# Substitutions in a minibinder against a Rhodobacterales UPF0102 protein

Target, UPF0102 protein SAMN06273572_101773: MSQNPRQLDFLPELTAPTDSASHAHAARPPAKSARQRRGAIAYETGHLAEEAALQAYLARGARLLHQRYRVREGEIDLIFWLNEQIVFCEVKSRRTIDEAAHSITPRQWQRLERAANRYMMENNVGATTDMRFDAVLMDRTGQMQVVENAHLFLR

Starting minibinder, 86 residues: MKISDYFPGSEVLSTELIEQVGDLELRVARVKNDKGKIFLVAYAKNLKDGSLAFELMKNQIEDTPENREIFEKKVEKKVKEIKAQQ

Predicted starting complex, target first:
């Protein structure tokens, strides 16, 4: 017995998606040196892609379970509860969608699976709980493509 | 790549094809661990490169009559979702 997925279902790390989005509305553009702006732009581009992915899933009714889950085994950008599944989401932002798609190597997929297993063990996720990996691919224009079950379909 | 590569110290007792969807073989394995317990595993084998993916459901559920019924229903649901995504 005794894995209980109810604990995960009822206690997301973030409360209501809309409330979180509302409180994150304090975006002000910084005025910095050219070197600081280049570093800030690279950070903001990756951060913006992750925020866009987060908002896309929240709009579909997902509950955010964890953001930037980091363990020795690997890292996962976003973890959601959606449609009775745990969705482990990797966000890749590159110049083109094709470049983003090819940036997830077989080694990175292995690390993602190991990190997901660690997450499920730490949170006592039930043995029969459905799970999947999604990839959110973005280009430099902000175009977004979501690939569900990406380890199966993004090859 | 073999399913045993994902379960070190274990013995694969059997594998069974559930259904082929495009280039994916959706399969179940019965795996015996080093303590003699038998687990059910649902996975997909990609025919293009022989890789395995475990997105069909969380790996390893002990093979008991009660668990087998739950496992089979969950696998059926997941297979339908995979087919709908095609």
């Amino acid at each position: 017995m005794s894995q209980n997925p109810r604990q995960l279902d009822f206690l997301p790390e973030l409360t209501a998606p809309t409330d979180s989005a509302s409180h994150a509305h304090a975006a002000r553009p910084p005025a910095k040196s050219a070197r600081q702006r280049r570093g800030a732009i690279a950070y903001e581009t990756g951060h913006l892609a992750e925020e866009a992915a987060l908002q896309a899933y929240l709009a579909r009714g997902a509950r955010l379970l964890h953001q930037r889950y980091r363990v020795r085994e690997g890292e996962i950008d976003l973890i959601f509860w959606l449609n009775e599944q745990i969705v482990f989401c990797e966000v890749k932002s590159r110049r083109t969608i094709d470049e983003a798609a090819h940036s997830i190597t077989p080694r990175q997929w292995q690390r993602l699976e190991r990190a997901a297993n660690r997450y499920m063990m730490e949170n006592n996720v039930g043995a029969t709980t459905d799970m999947r990996f999604d990839a959110v691919l973005m280009d430099r224009t902000g175009q977004m493509q979501v690939v569900e079950n990406a380890h199966l379909f993004l090859r | 790549m073999k399913i045993s590569d994902y379960f070190p110290g274990s013995e694969v007792l059997s594998t069974e094809l559930i259904e082929q969807v495009g280039d994916l073989e959706l399969r179940v394995a019965r795996v015996k661990n080093d303590k003699g317990k038998i687990f059910l595993v649902a996975y997909a084998k990609n025919l293009k490169d022989g890789s395995l993916a475990f997105e069909l459901m969380k790996n390893q559920i002990e093979d008991t009559p009660e668990n087998r019924e739950i496992f089979e229903k969950k696998v059926e649901k997941k297979v339908k979702e995979i087919k709908a995504q095609q």

The site on the target comprised a helical face bearing E113, N117 and M120, a loop from V125 to D130, the strand residues M131 to F133, and the C-terminal stretch from E148 to R155. Target F10 and L11 lay alongside. All structures were predicted, and the binding outcomes were computed from their interfaces rather than measured.

The starting design could not be placed reliably on the target. Each trial was made from, and compared with, the best design so far, called the template. Substitutions always refer to the binder, and target residues are marked as such.

1. Seemingly, the A44K/F54Y/E81R/I82T variant had lower predicted affinity than the template. The substitutions fell in the third strand, a loop and the helix. Neither design had a dependable placement, so contacts could not explain the result, and the starting design remained the template.

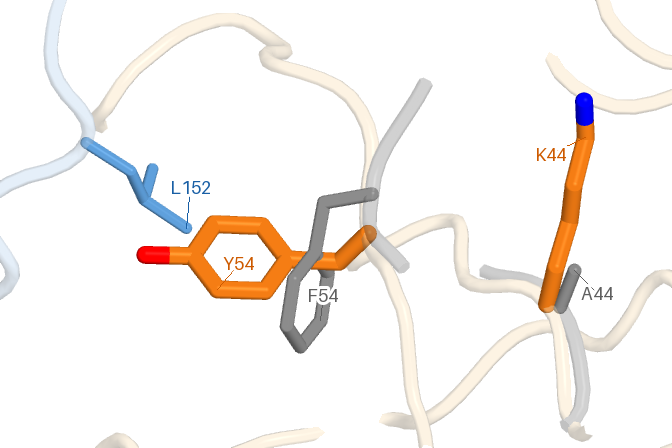
F54Y and A44K near target L152, with the old binder laid onto the new pose; in close-ups, old side chains are gray, new ones orange and target residues blue. The close-ups each come from a single predicted structure, whose polar contacts are dashed; only those that persist from model to model count as bonds in the text.

2. E55M weakened predicted binding. It replaced a charged loop residue with a flexible hydrophobic one, but the binder's position stayed uncertain, leaving no contacts to interpret. The variant was dropped.

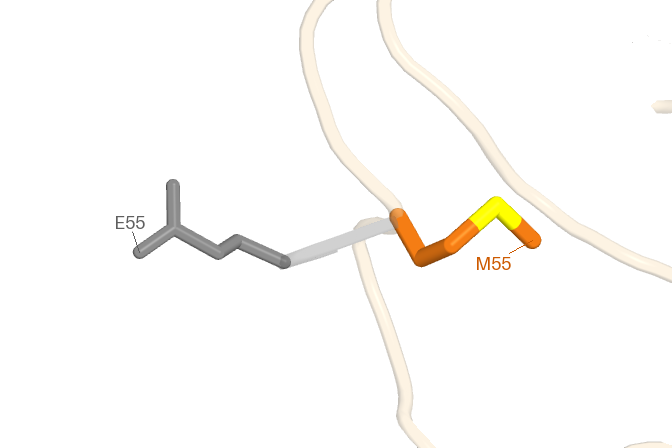
E55M, with the old binder laid onto the new pose and no target residue near enough to draw.

3. The computed effect of N46F/A53T on binding was favorable, and the binder now took up a defined position. F46, in the third strand, rested against target L152 and R155, while T53, in the fourth, hydrogen-bonded to target E113. An aromatic ring suits leucine and the aliphatic stem of arginine, and threonine offers a hydroxyl that alanine lacks. Either or both may have anchored the binder, and the pair was carried forward.

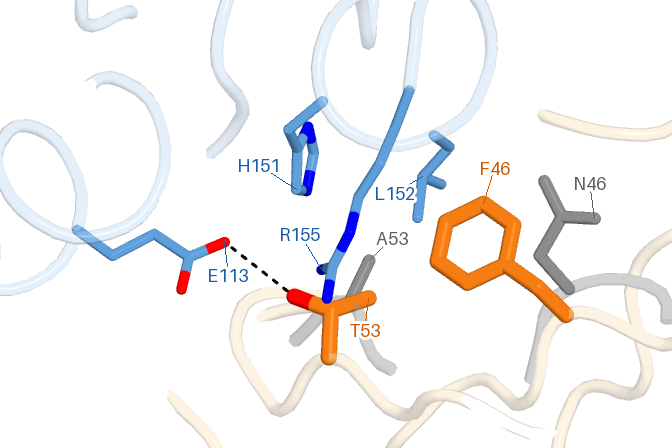
A53T and N46F with target E113, H151, L152 and R155.

4. After K58V, the binder was predicted to hold the target far more loosely than the template did. In its loop, K58 had lain across target M120, V125, G126 and A127, and had shared a main-chain hydrogen bond with target T129. With valine, no reliable placement remained. A short, β-branched side chain probably could not span that surface, or disfavored the backbone shape needed there. K58 was retained.

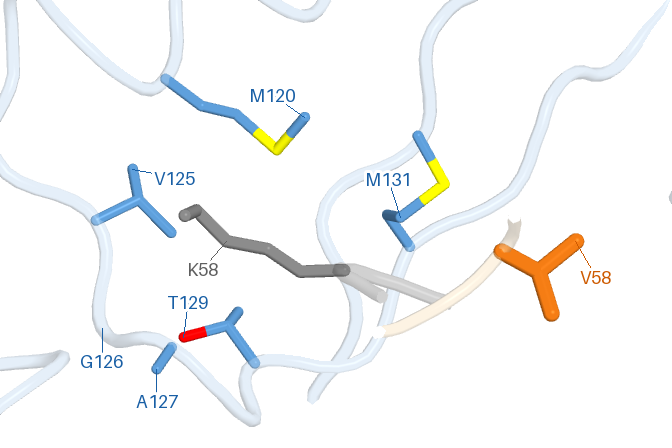
K58V laid onto the earlier pose, with target M120, V125, G126, A127, T129 and M131.

5. It would seem that I61L left predicted affinity about where it was. Both isomers touched target A127 and T128 from the same binder loop, suggesting that this contact was indifferent to their branching. Binder K74 gained a hydrogen bond to the backbone of target T128 and a salt bridge with target D130, without a clear net benefit. The template was unchanged.

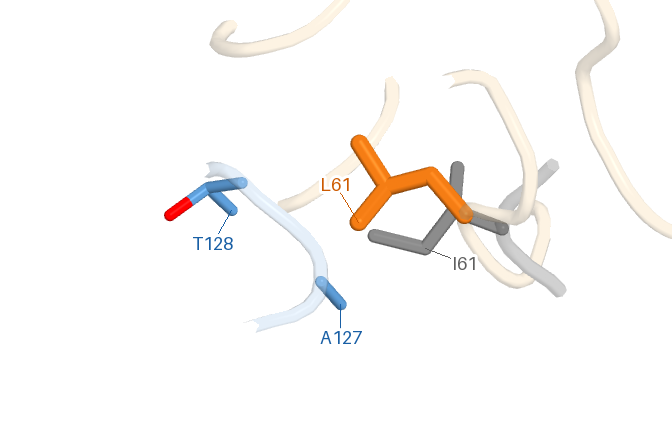
I61L beside target A127 and T128.

6. The L56F/M57H variant's modelled affinity appeared lower than the template's. Both loop residues had been marginal: L56 grazed target M131, H151 and L152, and M57 grazed target T129 and M131. Afterwards F56 brushed target D130 and H57 hydrogen-bonded to it. The binder shifted, bringing its M1 and Y6 against target Q110, while its E55 lost contacts with target E113, N117 and H151. Those losses may have outweighed the gains, and neither substitution was kept.

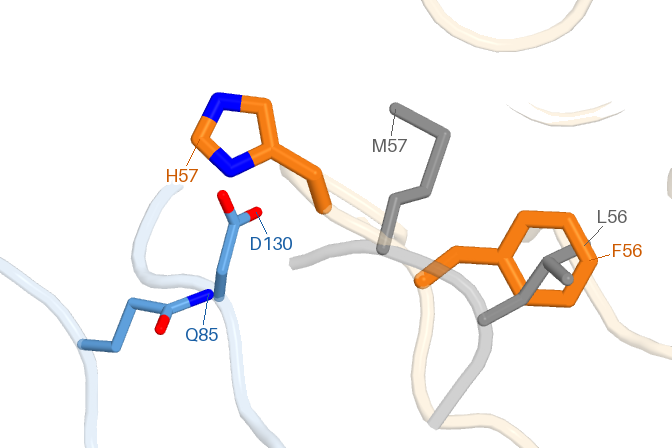
M57H and L56F with target Q85 and D130, the old binder laid onto the new pose.

7. E55M/K58H/I61M/K73E strengthened predicted binding. E55 had hydrogen-bonded to target N117 but held its negative charge near target E113; M55 made no persistent contact. H58 still lay against target M120, V125 and A127, M61 lost the contacts of I61, and helix position 73 stayed out of the interface. As the pose shifted, binder K74 bonded to the backbone of target T128. Relief of charge repulsion was a plausible contributor, although E55M alone had hurt the starting design and no substitution could be singled out. All four entered the template.

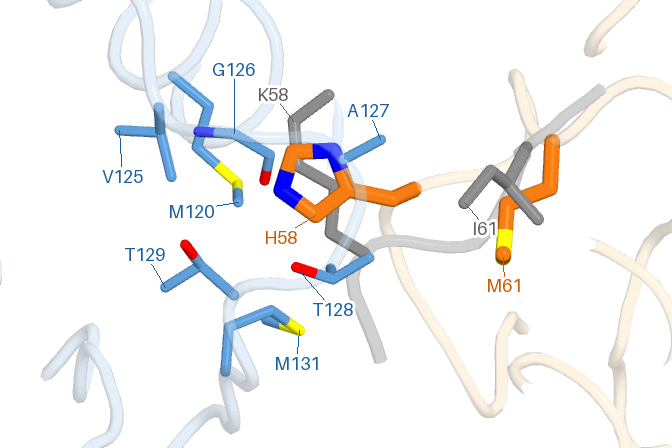
K58H and I61M with target M120, V125 to T129, and M131.

8. The predicted effect of K48Q/F54N/M57Q/Q85Y was strongly unfavorable. In the template's helix, Q85 had hydrogen-bonded to target N149 and the backbone of target E148 while touching target F153. In the loops, M57 had rested on target M131, the F54 backbone had bonded to target H151, and K48 had skimmed target R155. The variant had no trustworthy placement and was discarded. Losing the amide at 85 or the hydrophobic side chain at 57 could have contributed.

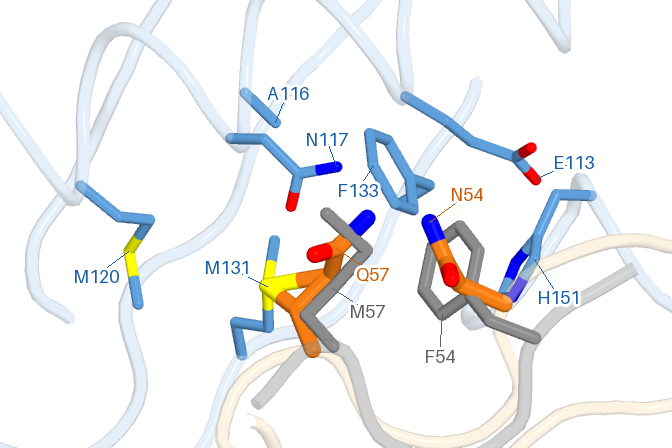
M57Q and F54N with target E113, A116, N117, M120, M131, F133 and H151.

9. After F54R/M57V, the binder's expected hold on the target was much looser than the template's. The loop had met target H151 through the F54 backbone and target M131 through M57, but the variant could not be positioned with any certainty. A new charge at 54 or β-branching at 57 might have disturbed this loop. The template stood.

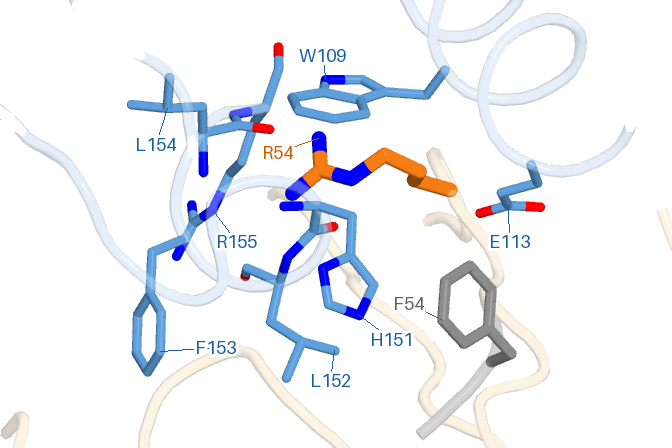
F54R laid onto the earlier pose, with target W109, E113 and H151 to R155.

10. It would seem that F54P left predicted affinity far higher. Proline itself only grazed target E113, and position 54 gave up its backbone hydrogen bond to target H151. In the shifted pose, however, the backbone of binder M55 bonded to that histidine instead, L56 settled against target L152, and M61 reached target A127. Proline restricts backbone rotation, so the gain probably came from shaping the loop and presenting its neighbors better. This single substitution was carried forward.

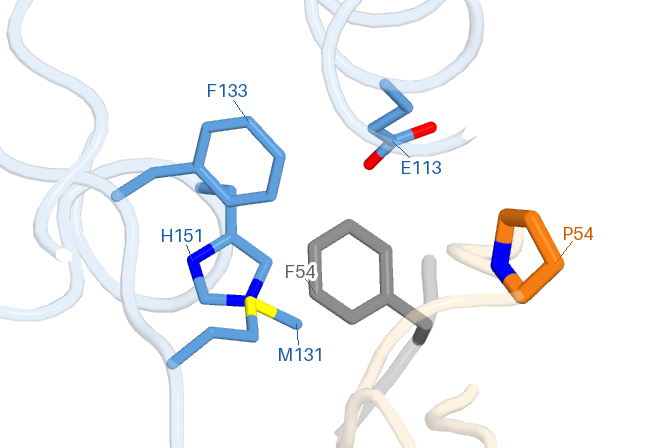
F54P with target E113, M131, F133 and H151.

11. Seemingly, the M1T/T53E/K74N/K77H variant's computed affinity was far below the template's. E53 formed a salt bridge with target R155 and touched target H151 and L152, but put a like charge beside target E113, where threonine had made a hydrogen bond. On the helix, K74 and K77 had been salt-bridged to target D130; N74 merely brushed target T128, and H77 made no lasting contact. Position 1 lost a faint touch on target Q110. Poorer pairing with the target's acidic residues was a likely cause, and the variant was rejected.

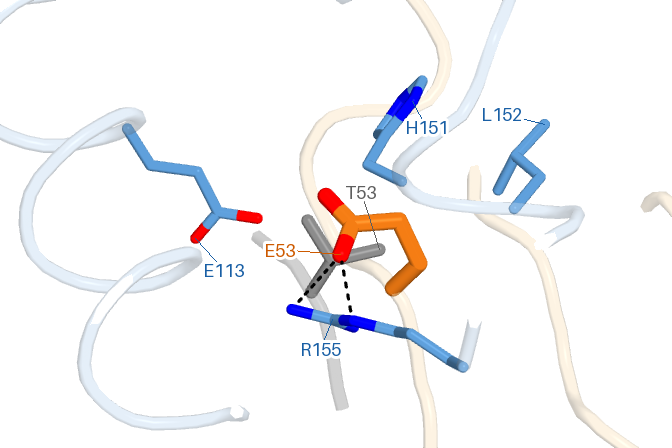
T53E with target E113, H151, L152 and R155.

12. K48Q/T53Y/K77H/Q86V greatly weakened modelled binding. Y53 still hydrogen-bonded to target E113 and spread over target P106, W109, Q110 and H151, but the binder sat in a different pose. Q48 lost the lysine's bond to the backbone of target R155, H77 traded the salt bridge with target D130 for a glancing contact with target H102, and V86 no longer grazed target F153. The larger footprint of tyrosine apparently did not make up for the disruption, and none of these was kept.

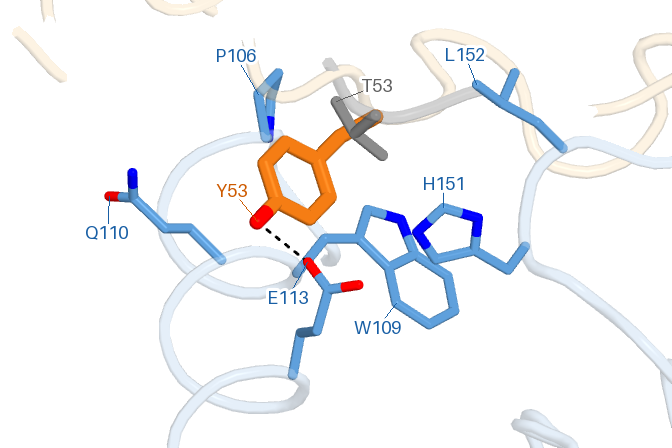
T53Y with target P106, W109, Q110, E113, H151 and L152, the old binder laid onto the new pose.

13. K48D/L56Y had an unfavorable effect on predicted binding. D48 made a salt bridge with target R155 in place of a hydrogen bond to its backbone. Y56 left target L152, where leucine had packed, and only skimmed target M131 and H151. The binder shifted, gaining contacts with target F153 and A116, but its T53 and M55 came away from target E113. An attractive charge pair evidently did not guarantee a better interface, and the template stayed as it was.

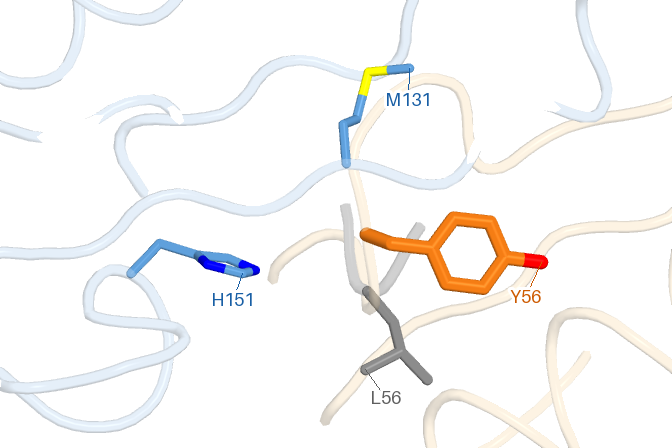
L56Y with target M131 and H151, the old binder laid onto the new pose.

14. After F46W/H58I/K74G/Q85N, the binder was predicted to grip far more loosely than the template, and its position became uncertain. Every replaced residue had been engaged: F46 with target L152 and R155, H58 with target M120 and V125 to A127, K74 with target T128 and D130, and Q85 with target E148, N149 and F153. Isoleucine at 58 echoed the β-branched valine of trial 4, and glycine tends to destabilize helices, but the causes could not be separated. The variant was set aside.

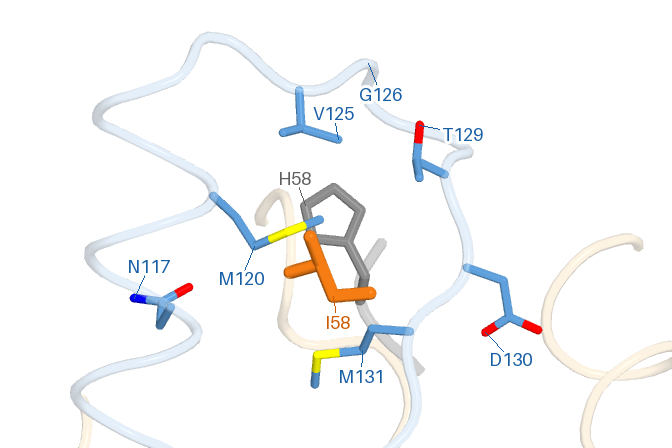
H58I with target N117, M120, V125, G126 and T129 to M131.

15. It would seem that M55E/M61Q/K74E/E81F left modelled affinity much lower, with no dependable pose. By now M55 had come to lie against target E113, N117, M131 and F133. M61 had touched target A127, K74 had paired with target D130, and E81 had hydrogen-bonded to target N149. Glutamates at 55 and 74 would have faced acidic target residues, so repulsion was a reasonable, though unisolated, explanation. The template was retained.

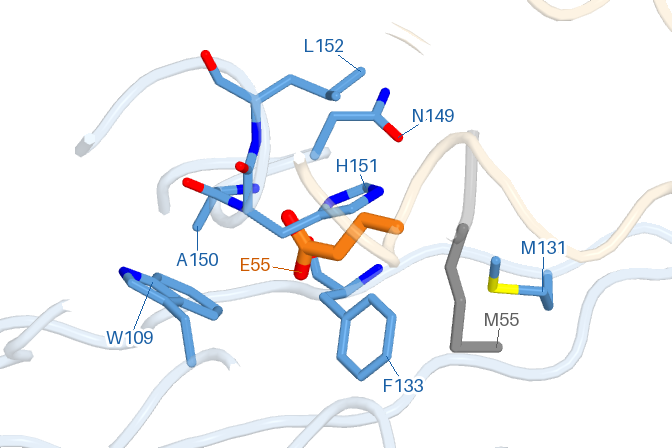
M55E laid onto the earlier pose, with target W109, M131, F133 and N149 to L152.

16. I3L/L17K/M57L/I82L strengthened predicted binding. On the helix, I82 had touched target L152, whereas L82 also reached target N149 and F153. Positions 3 and 17 had no stable target contact before or after, and L57 grazed target M131 as methionine had. Binder L24 gained contact with target L152, although L52 lost a backbone bond to target R155 and H58 lost some of its contacts with the target loop. Fuller hydrophobic packing near the target's C terminus may explain the gain, but the substitutions were tested only together. All four were kept.

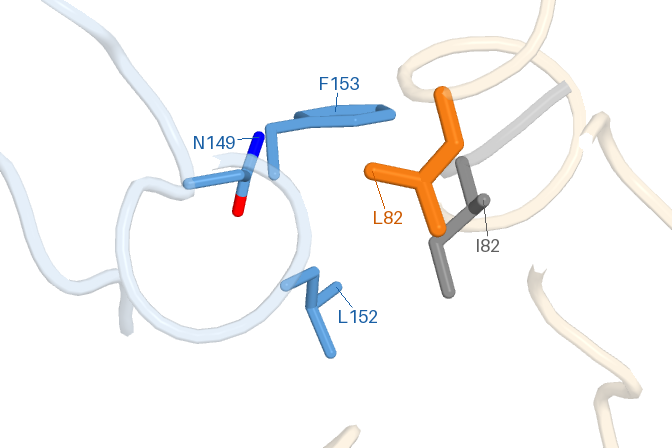
I82L with target N149, L152 and F153.

The design from trial 16 was the best overall, with a confidently modelled interface and far better predicted binding than the start.

Final minibinder: MKLSDYFPGSEVLSTEKIEQVGDLELRVARVKNDKGKIFLVAYAKFLKDGSLTPMLLHNQMEDTPENREIFEEKVEKKVKELKAQQ

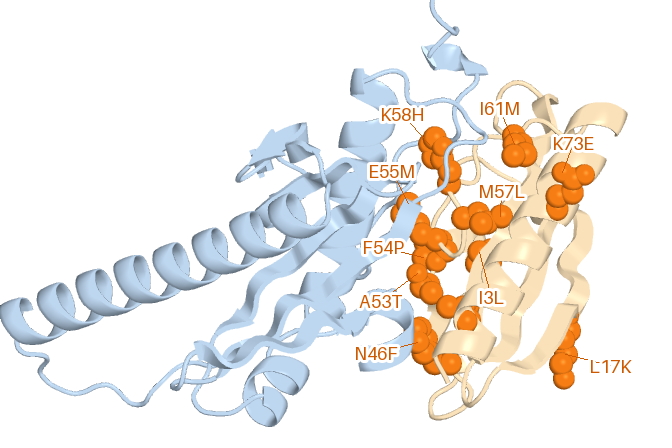
The whole final complex, with the target pale blue, the binder pale orange and side chains that differ from the start as orange spheres.

The predictions favored hydrophobic cover for target L152 and F153, supplied by binder L24, F46 and L82, with polar residues around it. E81 and Q85 hydrogen-bonded to target N149, K78 to target N149 and the M131 backbone, and K48 to the backbone of target R155. Opposite target D130, the favored side chains were long and positive, as in K74 and K77. Beside target E113 they were uncharged: a small hydroxyl at 53 and, once the binder had a defined pose, methionine at 55.

In the binder's central loop, the clearest single gain came from proline at 54, probably through backbone shape. Position 58 accepted lysine or histidine against target M120 and V125, while Q60 reached target F10 and L11, and M61 and I70 covered target T128. The better designs kept leucine at 56 and methionine or leucine at 57.

The predictions disfavored β-branched residues at 58, aromatic rings at 56, acids facing target E113 or D130, and the loss of K74, K77 or Q85. Of these warnings, only the one against valine at 58 rested on a lone substitution; the others were inferred from substitutions made together.